# Reviewing a minibinder for peptidoglycan-recognition protein

An arginine on a loop gives this site on peptidoglycan-recognition protein a distinctive positive charge. Around it, the site includes a run of small loop residues, several aromatic side chains and a helix bearing a glutamate. All structures and binding outcomes described here are computed predictions, and none comes from an experiment.

Target sequence: MDKKMIKYSVLWLHFYCVVCSDLPTICPNIISKSGWNGLPATHQDYVKIPVENIIIHHTVSEECYSLEECATSLRNIQSFHMDELEFHDMGYNFLIGSDGNVYEGAGWHKIAAHTRGYNSRSLGIAFVGNFSSKVPSEKMLNALRKFLECGVKLGEIDQEYKLFGGRQVSATSSPGAKLFKEIKTWPHFTNSP

Starting binder, 63 residues: MLTPEQLKELAAIIKQLLIAKGKKNVRVEIMPDGELQAYFKDPDDETQKGYRVVDLLADFLNQ

A model of the two together, with the target as the first chain:
Amino acid sequence: MDKKMIKYSVLWLHFYCVVCSDLPTICPNIISKSGWNGLPATHQDYVKIPVENIIIHHTVSEECYSLEECATSLRNIQSFHMDELEFHDMGYNFLIGSDGNVYEGAGWHKIAAHTRGYNSRSLGIAFVGNFSSKVPSEKMLNALRKFLECGVKLGEIDQEYKLFGGRQVSATSSPGAKLFKEIKTWPHFTNSP
Amino acid sequence: MLTPEQLKELAAIIKQLLIAKGKKNVRVEIMPDGELQAYFKDPDDETQKGYRVVDLLADFLNQ
């Protein structure tokens, strides 16, 4: 390789490295069900991809601020859903902890049990906590933003997805008044889903 | 905070109360976040509607 070809190769390698290093890591790390020692589903049915509806809930439980705390909370929520409500799995597809992590509930592709009439055509995302009188931290909100951006990039979530709260389509307070007021300001928020 | 057993017992009581009030197709559910919801038809209405149990209890107490 002559000196001119080496120079251009270095320039292209530098450009490639800059583009590679500047590519956003748009996909947050998702703590798998095994990562919080969750139980497998007893039965699974699947949603059509890409998913068109993103429905926000809260769990009405204590917030959790570490992997250990959130793992315990999620196991408790899963036990309530599976053992007491007789769900096939955790009722939410994904959950967001106050540690800023996204946690796999029922996960991608699965019909879950979070919103009557919408389970087969939506993803339910729950903020771990009670957000009736307080807004989730910016760390939690950013986790959701990155998760949604990643889901669209991967083709899991429709580019024109509708974002709404559970209270818009059922007789529930979820996701709580303060969180609901927040998501009303977001892109894709749909007033009449 | 109500236990799961207490929630189930309360749901059964609310269902029986609504039936006694003449509501049709009564269903009381415990939601994933622990909230109770009731679904029923009024005698003169063919529409199944959903209600938060806390709102139904508030209306009952104000009658």

That arginine, the target's Arg116, forms a salt bridge with Glu29 of the starting binder. The binder's first helix meets the target's helix at Phe80 and Glu84, while its second and third strands reach target Ala171, Thr172 and Ser173. Each round makes one or two swaps in the reference, the best design so far.

## D33Q and E35S

Binder Asp33, in the loop after the first strand, rests against target Thr59 and Val60. Glu35, on the binder's second strand, hydrogen-bonds to target Thr172 and Ser173. For the D33Q and E35S variant, the predicted strength of binding shrinks sharply, and the reference stands. No reliable placement emerges. Serine may be too short to keep the glutamate's hydrogen bonds, but either swap could be responsible.

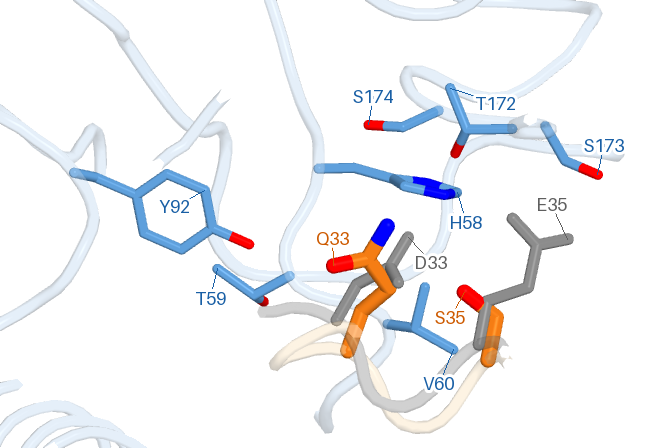
D33Q and E35S overlaid on the reference pose, with old side chains gray, new ones orange, and target residues, including Thr59, Val60, Thr172 and Ser173, blue. Only one of the repeated predictions is pictured each time, with dashes for its possible hydrogen bonds; the text counts only contacts that most of the models share.

## P4D and Y51E

Pro4, in the binder's first helix, lies against target Phe80 and Glu84, while Tyr51 on its third strand grazes target Ala171. With P4D and Y51E, the modelled complex seems more loosely bound, so neither is kept. The variant's position is uncertain. An aspartate beside Glu84 could be repelled, though its effect is not isolated.

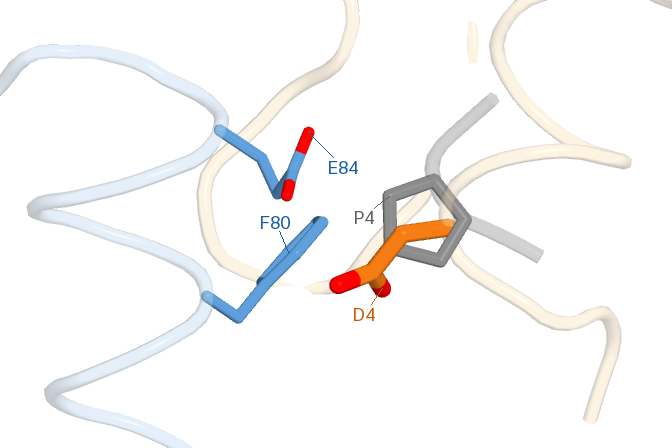
P4D beside target Phe80 and Glu84.

## R27D and P32R

Arg27, on the binder's first strand, sits near the like charge of target Arg116. The binder's loop residue Pro32 nestles among target His81, Phe87 and Tyr92, with a backbone hydrogen bond to His81. Versus the reference, the R27D and P32R variant is predicted to bind far worse and is dropped. Its contacts cannot be assigned with confidence. Any relief of charge repulsion is apparently outweighed, perhaps by losing proline's fit among the rings.

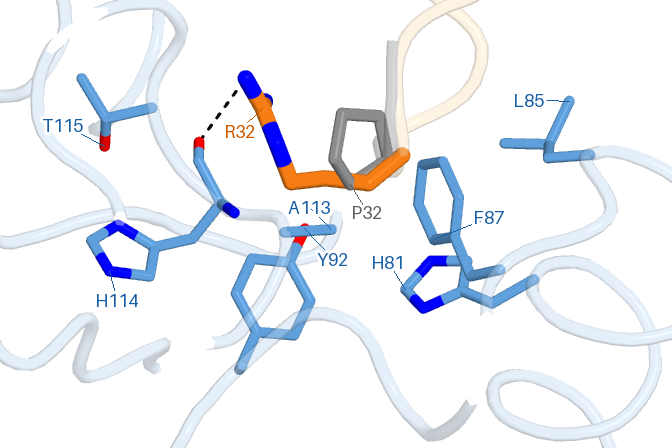
P32R with target residues including His81, Phe87 and Tyr92.

## P32F and D33E

These swaps enlarge neighboring binder residues: Pro32, at the target's aromatic cluster, and Asp33, against target Thr59 and Val60. With P32F and D33E, the binder is expected to grip the target far worse, and the reference is unchanged. No dependable bound arrangement appears. The loop may lack room for larger side chains, or may need proline to hold its shape.

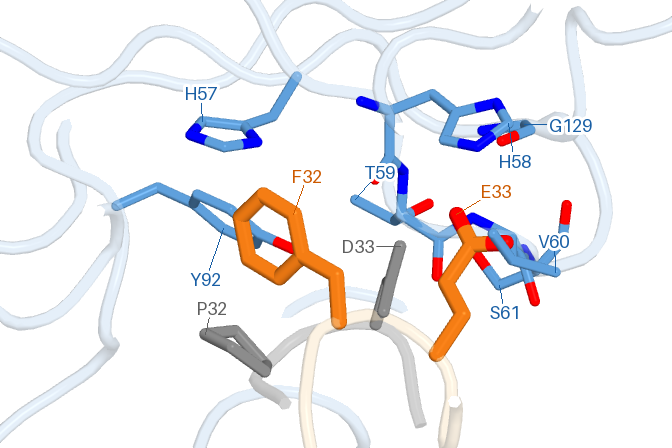
P32F and D33E overlaid on the reference pose, near target His58, Thr59, Val60 and Tyr92.

## P32R

Here only binder Pro32 changes, at its seat among target His81, Phe87 and Tyr92. Relative to the reference, P32R is predicted to be highly detrimental to binding and is set aside. The docking is again unresolved. This swap suffices for a large loss without R27D, plausibly because a long, flexible, charged chain replaces a compact ring that restrains the backbone.

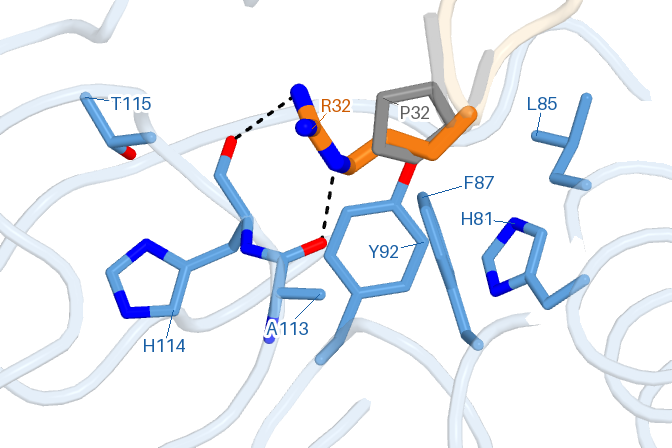
P32R amid target His81, Leu85, Phe87, Tyr92 and His114.

## L7R and R27D

Leu7, in the binder's first helix, contacts target Phe80, and binder Arg27 lies near target Arg116. The computed effect of L7R and R27D on binding is strongly detrimental, so both are discarded. The model offers no trustworthy geometry. Putting charge into a nonpolar contact is a plausible cause, but R27D may contribute too.

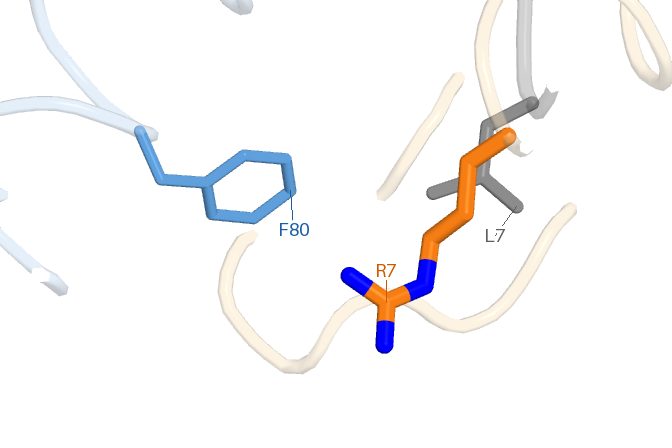
L7R beside target Phe80.

## K8R and D33I

Lys8, in the same binder helix, forms a salt bridge with target Glu84, while binder Asp33 touches target Thr59 and Val60. For the K8R and D33I variant, predicted binding strength falls steeply, and neither swap carries forward. Where this variant sits is unclear. Arginine preserves the positive charge, so suspicion leans toward the branched, nonpolar isoleucine in the loop, without proof.

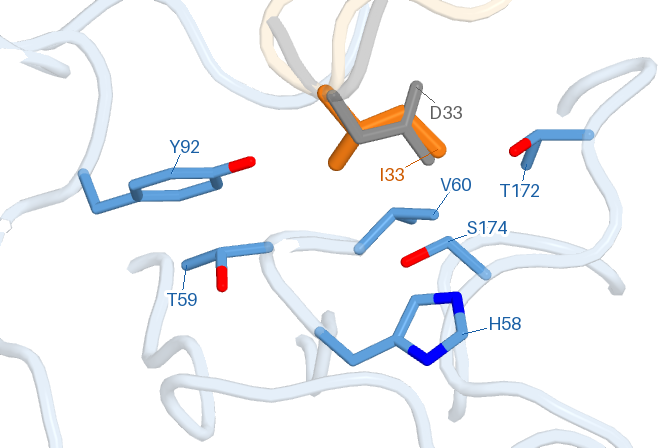
D33I near target His58, Thr59, Val60 and Tyr92.

## P32Y and G50V

Binder Pro32 occupies the target's aromatic cluster, and Gly50, on the binder's third strand, only brushes target Ala171. With P32Y and G50V, the modelled complex seems much more loosely bound, and the starting design remains the reference. No clear binding mode is found. Tyrosine fits the pattern of poorly tolerated proline replacements, although valine's share is unknown.

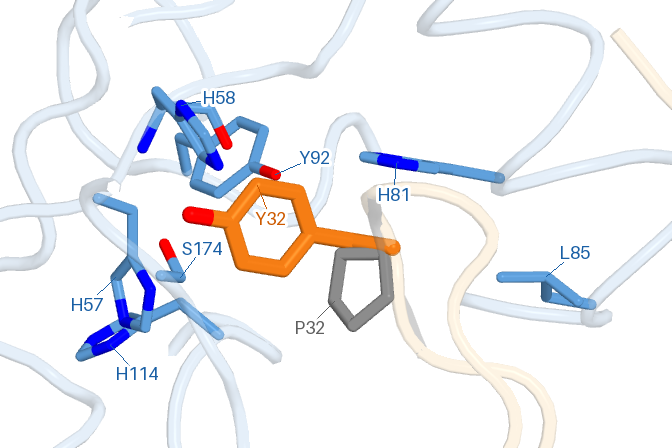
P32Y overlaid on the reference pose, near target His58, His81, Tyr92 and His114.

## M31Q and Y51K

Met31, on the binder's first strand, makes glancing contact with target Phe80 and Leu85, as binder Tyr51 does with target Ala171. Versus the reference, the M31Q and Y51K variant is predicted to bind better and becomes the new reference. Both new side chains remain at the fringe of the same target residues. Polar groups may suit these margins, but the contacts do not explain the gain.

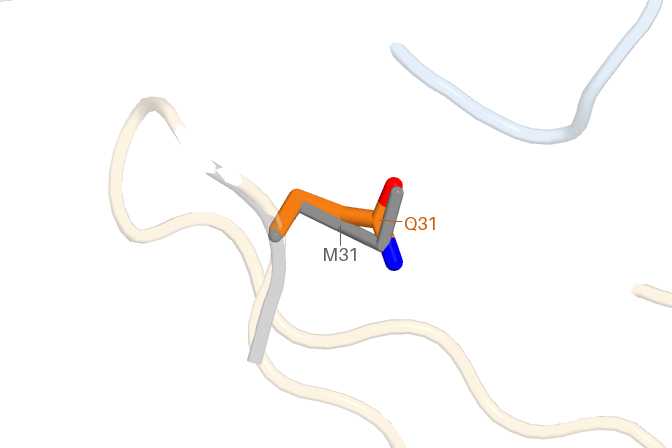
M31Q, with no target residue close enough to be drawn.

## Y39R and T47E

Tyr39, on the binder's second strand, lies against target Arg116 in the starting design but has no consistent partner in the current reference. Neither does Thr47, in a binder loop. With Y39R and T47E, the binder is expected to grip the target far better, and both swaps join the reference.

Binder Arg39 now lies against Arg116 despite their like charges, while binder Glu47 makes no lasting target contact. Elsewhere, binder Gln37 gains a hydrogen bond to target Ser170, and binder Leu7 and Pro32 lose their packing against target Phe80 and His81, respectively. Arginines can stack their flat ends, which might help alongside the new hydrogen bond, but neither swap can take sole credit.

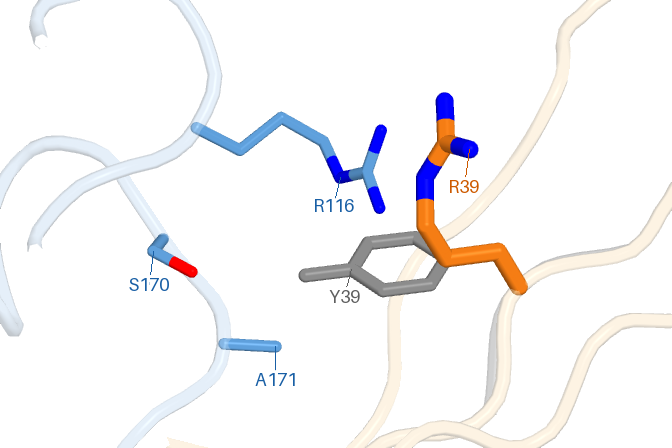
Y39R with target Arg116, Ser170 and Ala171.

## E29Y and R39W

Glu29, on the binder's first strand, holds the salt bridge to target Arg116, and binder Arg39 leans on the same residue. Relative to the reference, E29Y with R39W is predicted to be detrimental to binding and is not adopted. Both aromatic side chains scarcely reach Arg116, although binder Leu7 regains target Phe80. The lost salt bridge is a likely cost, inseparable here from losing Arg39.

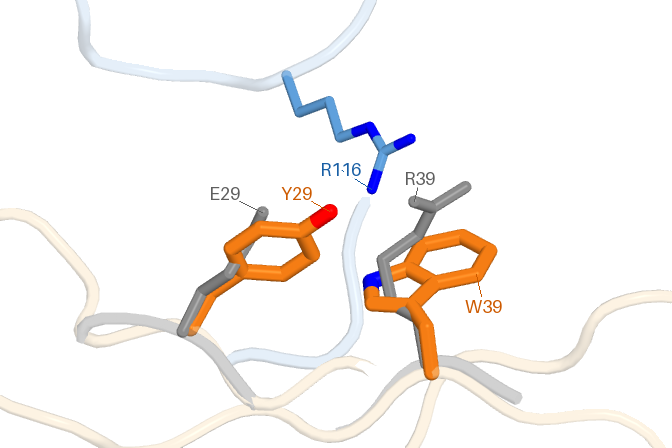
E29Y and R39W around target Arg116.

## G50F

Binder Gly50 has no side chain and only skims target Ala171. The computed effect of G50F on binding is favorable, and the variant becomes the reference. The new ring settles against target Arg116, while binder Arg39 gives up its packing there. Binder Leu7 and Ile30 also gain contact with target Phe80. An aromatic face can attract arginine's positive charge, so a cation–π interaction may contribute.

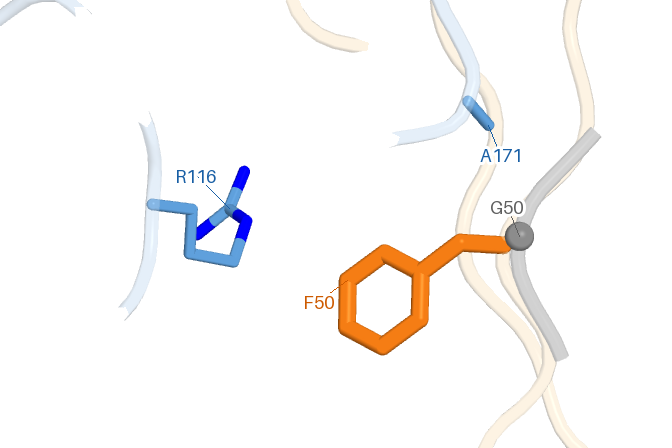
G50F beside target Arg116 and Ala171.

## F50A

This round trims binder Phe50, which rests on target Arg116, to a methyl side chain. For the F50A variant, predicted binding strength shrinks greatly, so phenylalanine stays. Alanine merely grazes target Ala171. Renewed packing of binder Lys8 on target Glu84 and binder Arg39 on Arg116 does not compensate. This suggests that the benefit at position 50 depends on the ring's size or aromatic character.

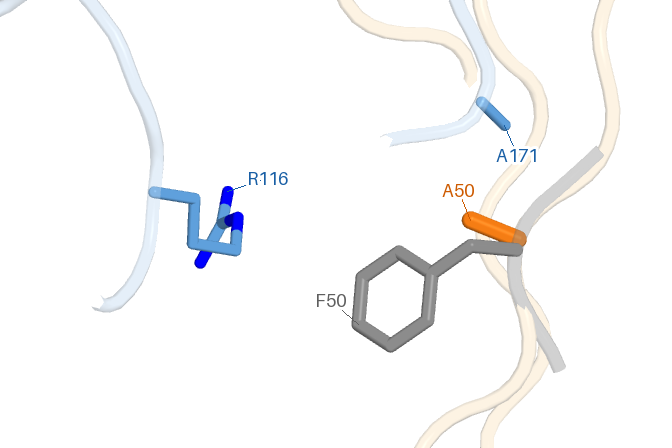
F50A beside target Arg116 and Ala171.

## F60M

Phe60, in the binder's second helix, has no regular contact with the target. With F60M, the modelled complex seems about as tightly bound, and the reference is retained. Methionine also stays off the interface, which probably accounts for the tolerance. Binder Leu7 loses its contact with target Phe80 at no evident cost.

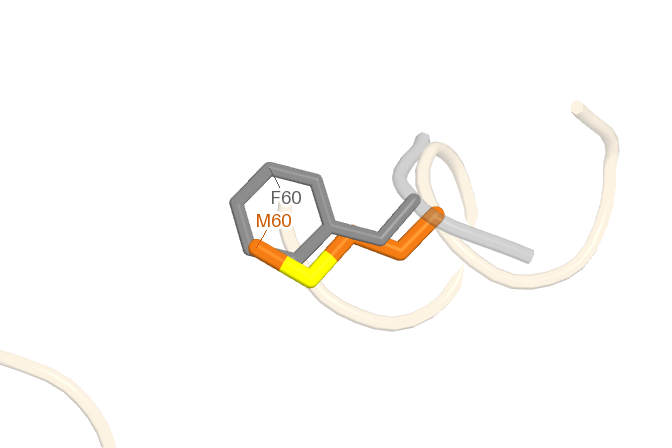
F60M, with no target residue near enough to show.

## L61A

The binder's neighboring Leu61 likewise lacks a stable partner on the target. Versus the reference, L61A is predicted to bind about equally well and is not carried forward. Alanine adds no contact, consistent with this end of the helix contributing little to recognition.

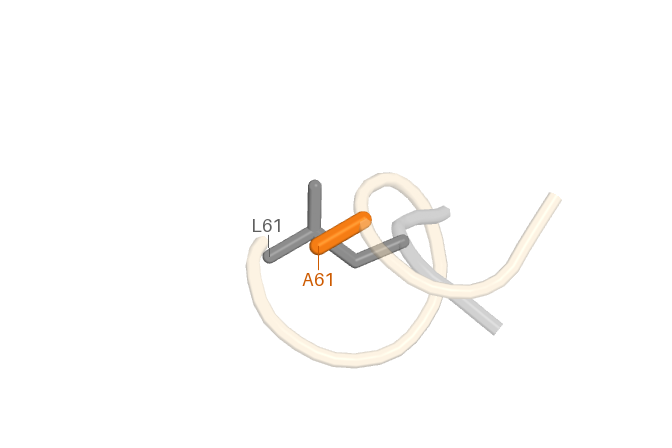
L61A, with no target residue within drawing range.

## R39E

Binder Arg39 remains close to the positive charge of target Arg116. With R39E, the binder is expected to grip the target worse, so arginine stays. Glutamate does form a salt bridge with Arg116, but binder Gln37 loses its hydrogen bond to target Ser170, and binder Ile30 loses contact with target Phe80. Those losses may outweigh a new bridge to a residue already paired with binder Glu29.

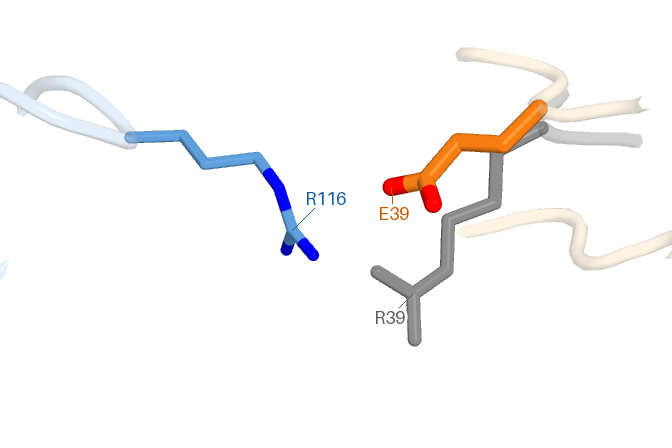
R39E beside target Arg116.

## P4G and R52M

Binder Pro4 sits against target Phe80 and Glu84. Arg52, on the binder's third strand, lies along target Ala171 and Thr172 and hydrogen-bonds to Ser173. Relative to the reference, P4G with R52M is predicted to be highly detrimental to binding, and both are rejected.

Glycine hardly reaches the target helix, and methionine keeps no firm contact. Binder Lys8 and Pro32 gain packing against target Glu84 and His114, respectively, while binder Arg27 approaches the like charge of target Arg116. Weakening separate anchors probably explains the loss, in unknown proportions.

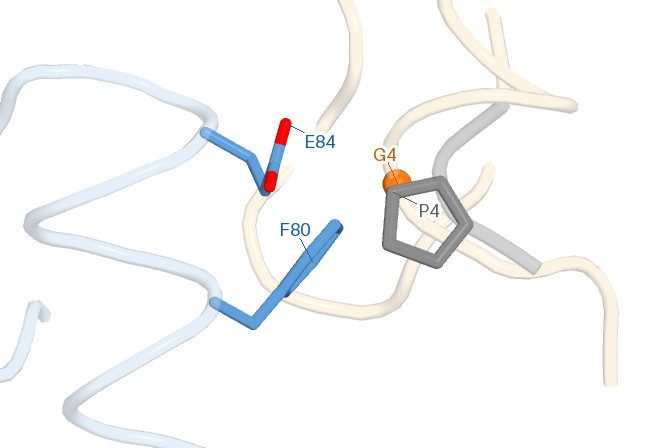
P4G beside target Phe80 and Glu84.

## What this target wants

The best design is the G50F reference, carrying M31Q, Y39R, T47E, G50F and Y51K. It is predicted to bind far better than the start, with a confidently modelled interface.

Final sequence: MLTPEQLKELAAIIKQLLIAKGKKNVRVEIQPDGELQARFKDPDDEEQKFKRVVDLLADFLNQ

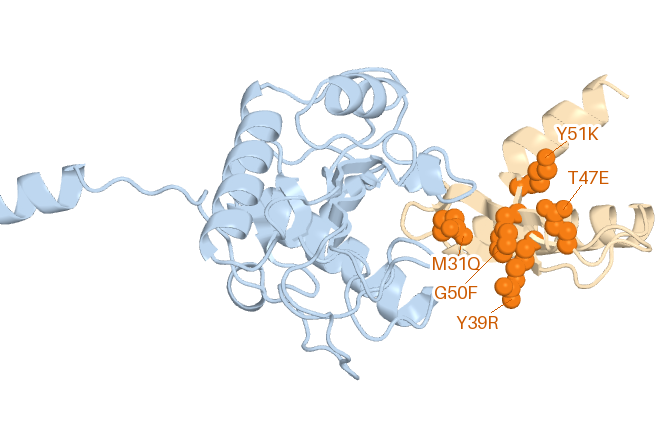
The whole final complex, with the target pale blue, the binder pale orange, and side chains that differ from the start as orange spheres.

The predictions favor surrounding target Arg116 with mixed chemistry from the binder: an acid at 29, an aromatic ring at 50, and arginine rather than glutamate at 39. Single swaps support the last two choices. They also favor compact Pro32 against target His81, Phe87 and Tyr92, since every variant with a larger residue there fares much worse.

In the favored model, the binder's long polar side chains Glu35, Gln37 and Arg52 hydrogen-bond to the target loop from Ser170 to Ser173. Nonpolar binder residues Pro4, Leu7 and Ile30 cover target Phe80, binder Lys8 pairs with target Glu84, and binder Asp33 meets target Thr59 and Val60. These preferences rest on contacts and paired swaps, so they are less certain. Binder positions 31 and 51 accept glutamine and lysine, while 60 and 61 tolerate the changes tried.

The predictions argue against enlarging the binder's loop at 32 and 33, putting charge against target Phe80, trimming binder Phe50, or removing hydrogen-bonding groups that face target Ser173. They also caution against adding a salt bridge without checking which neighboring contacts it costs.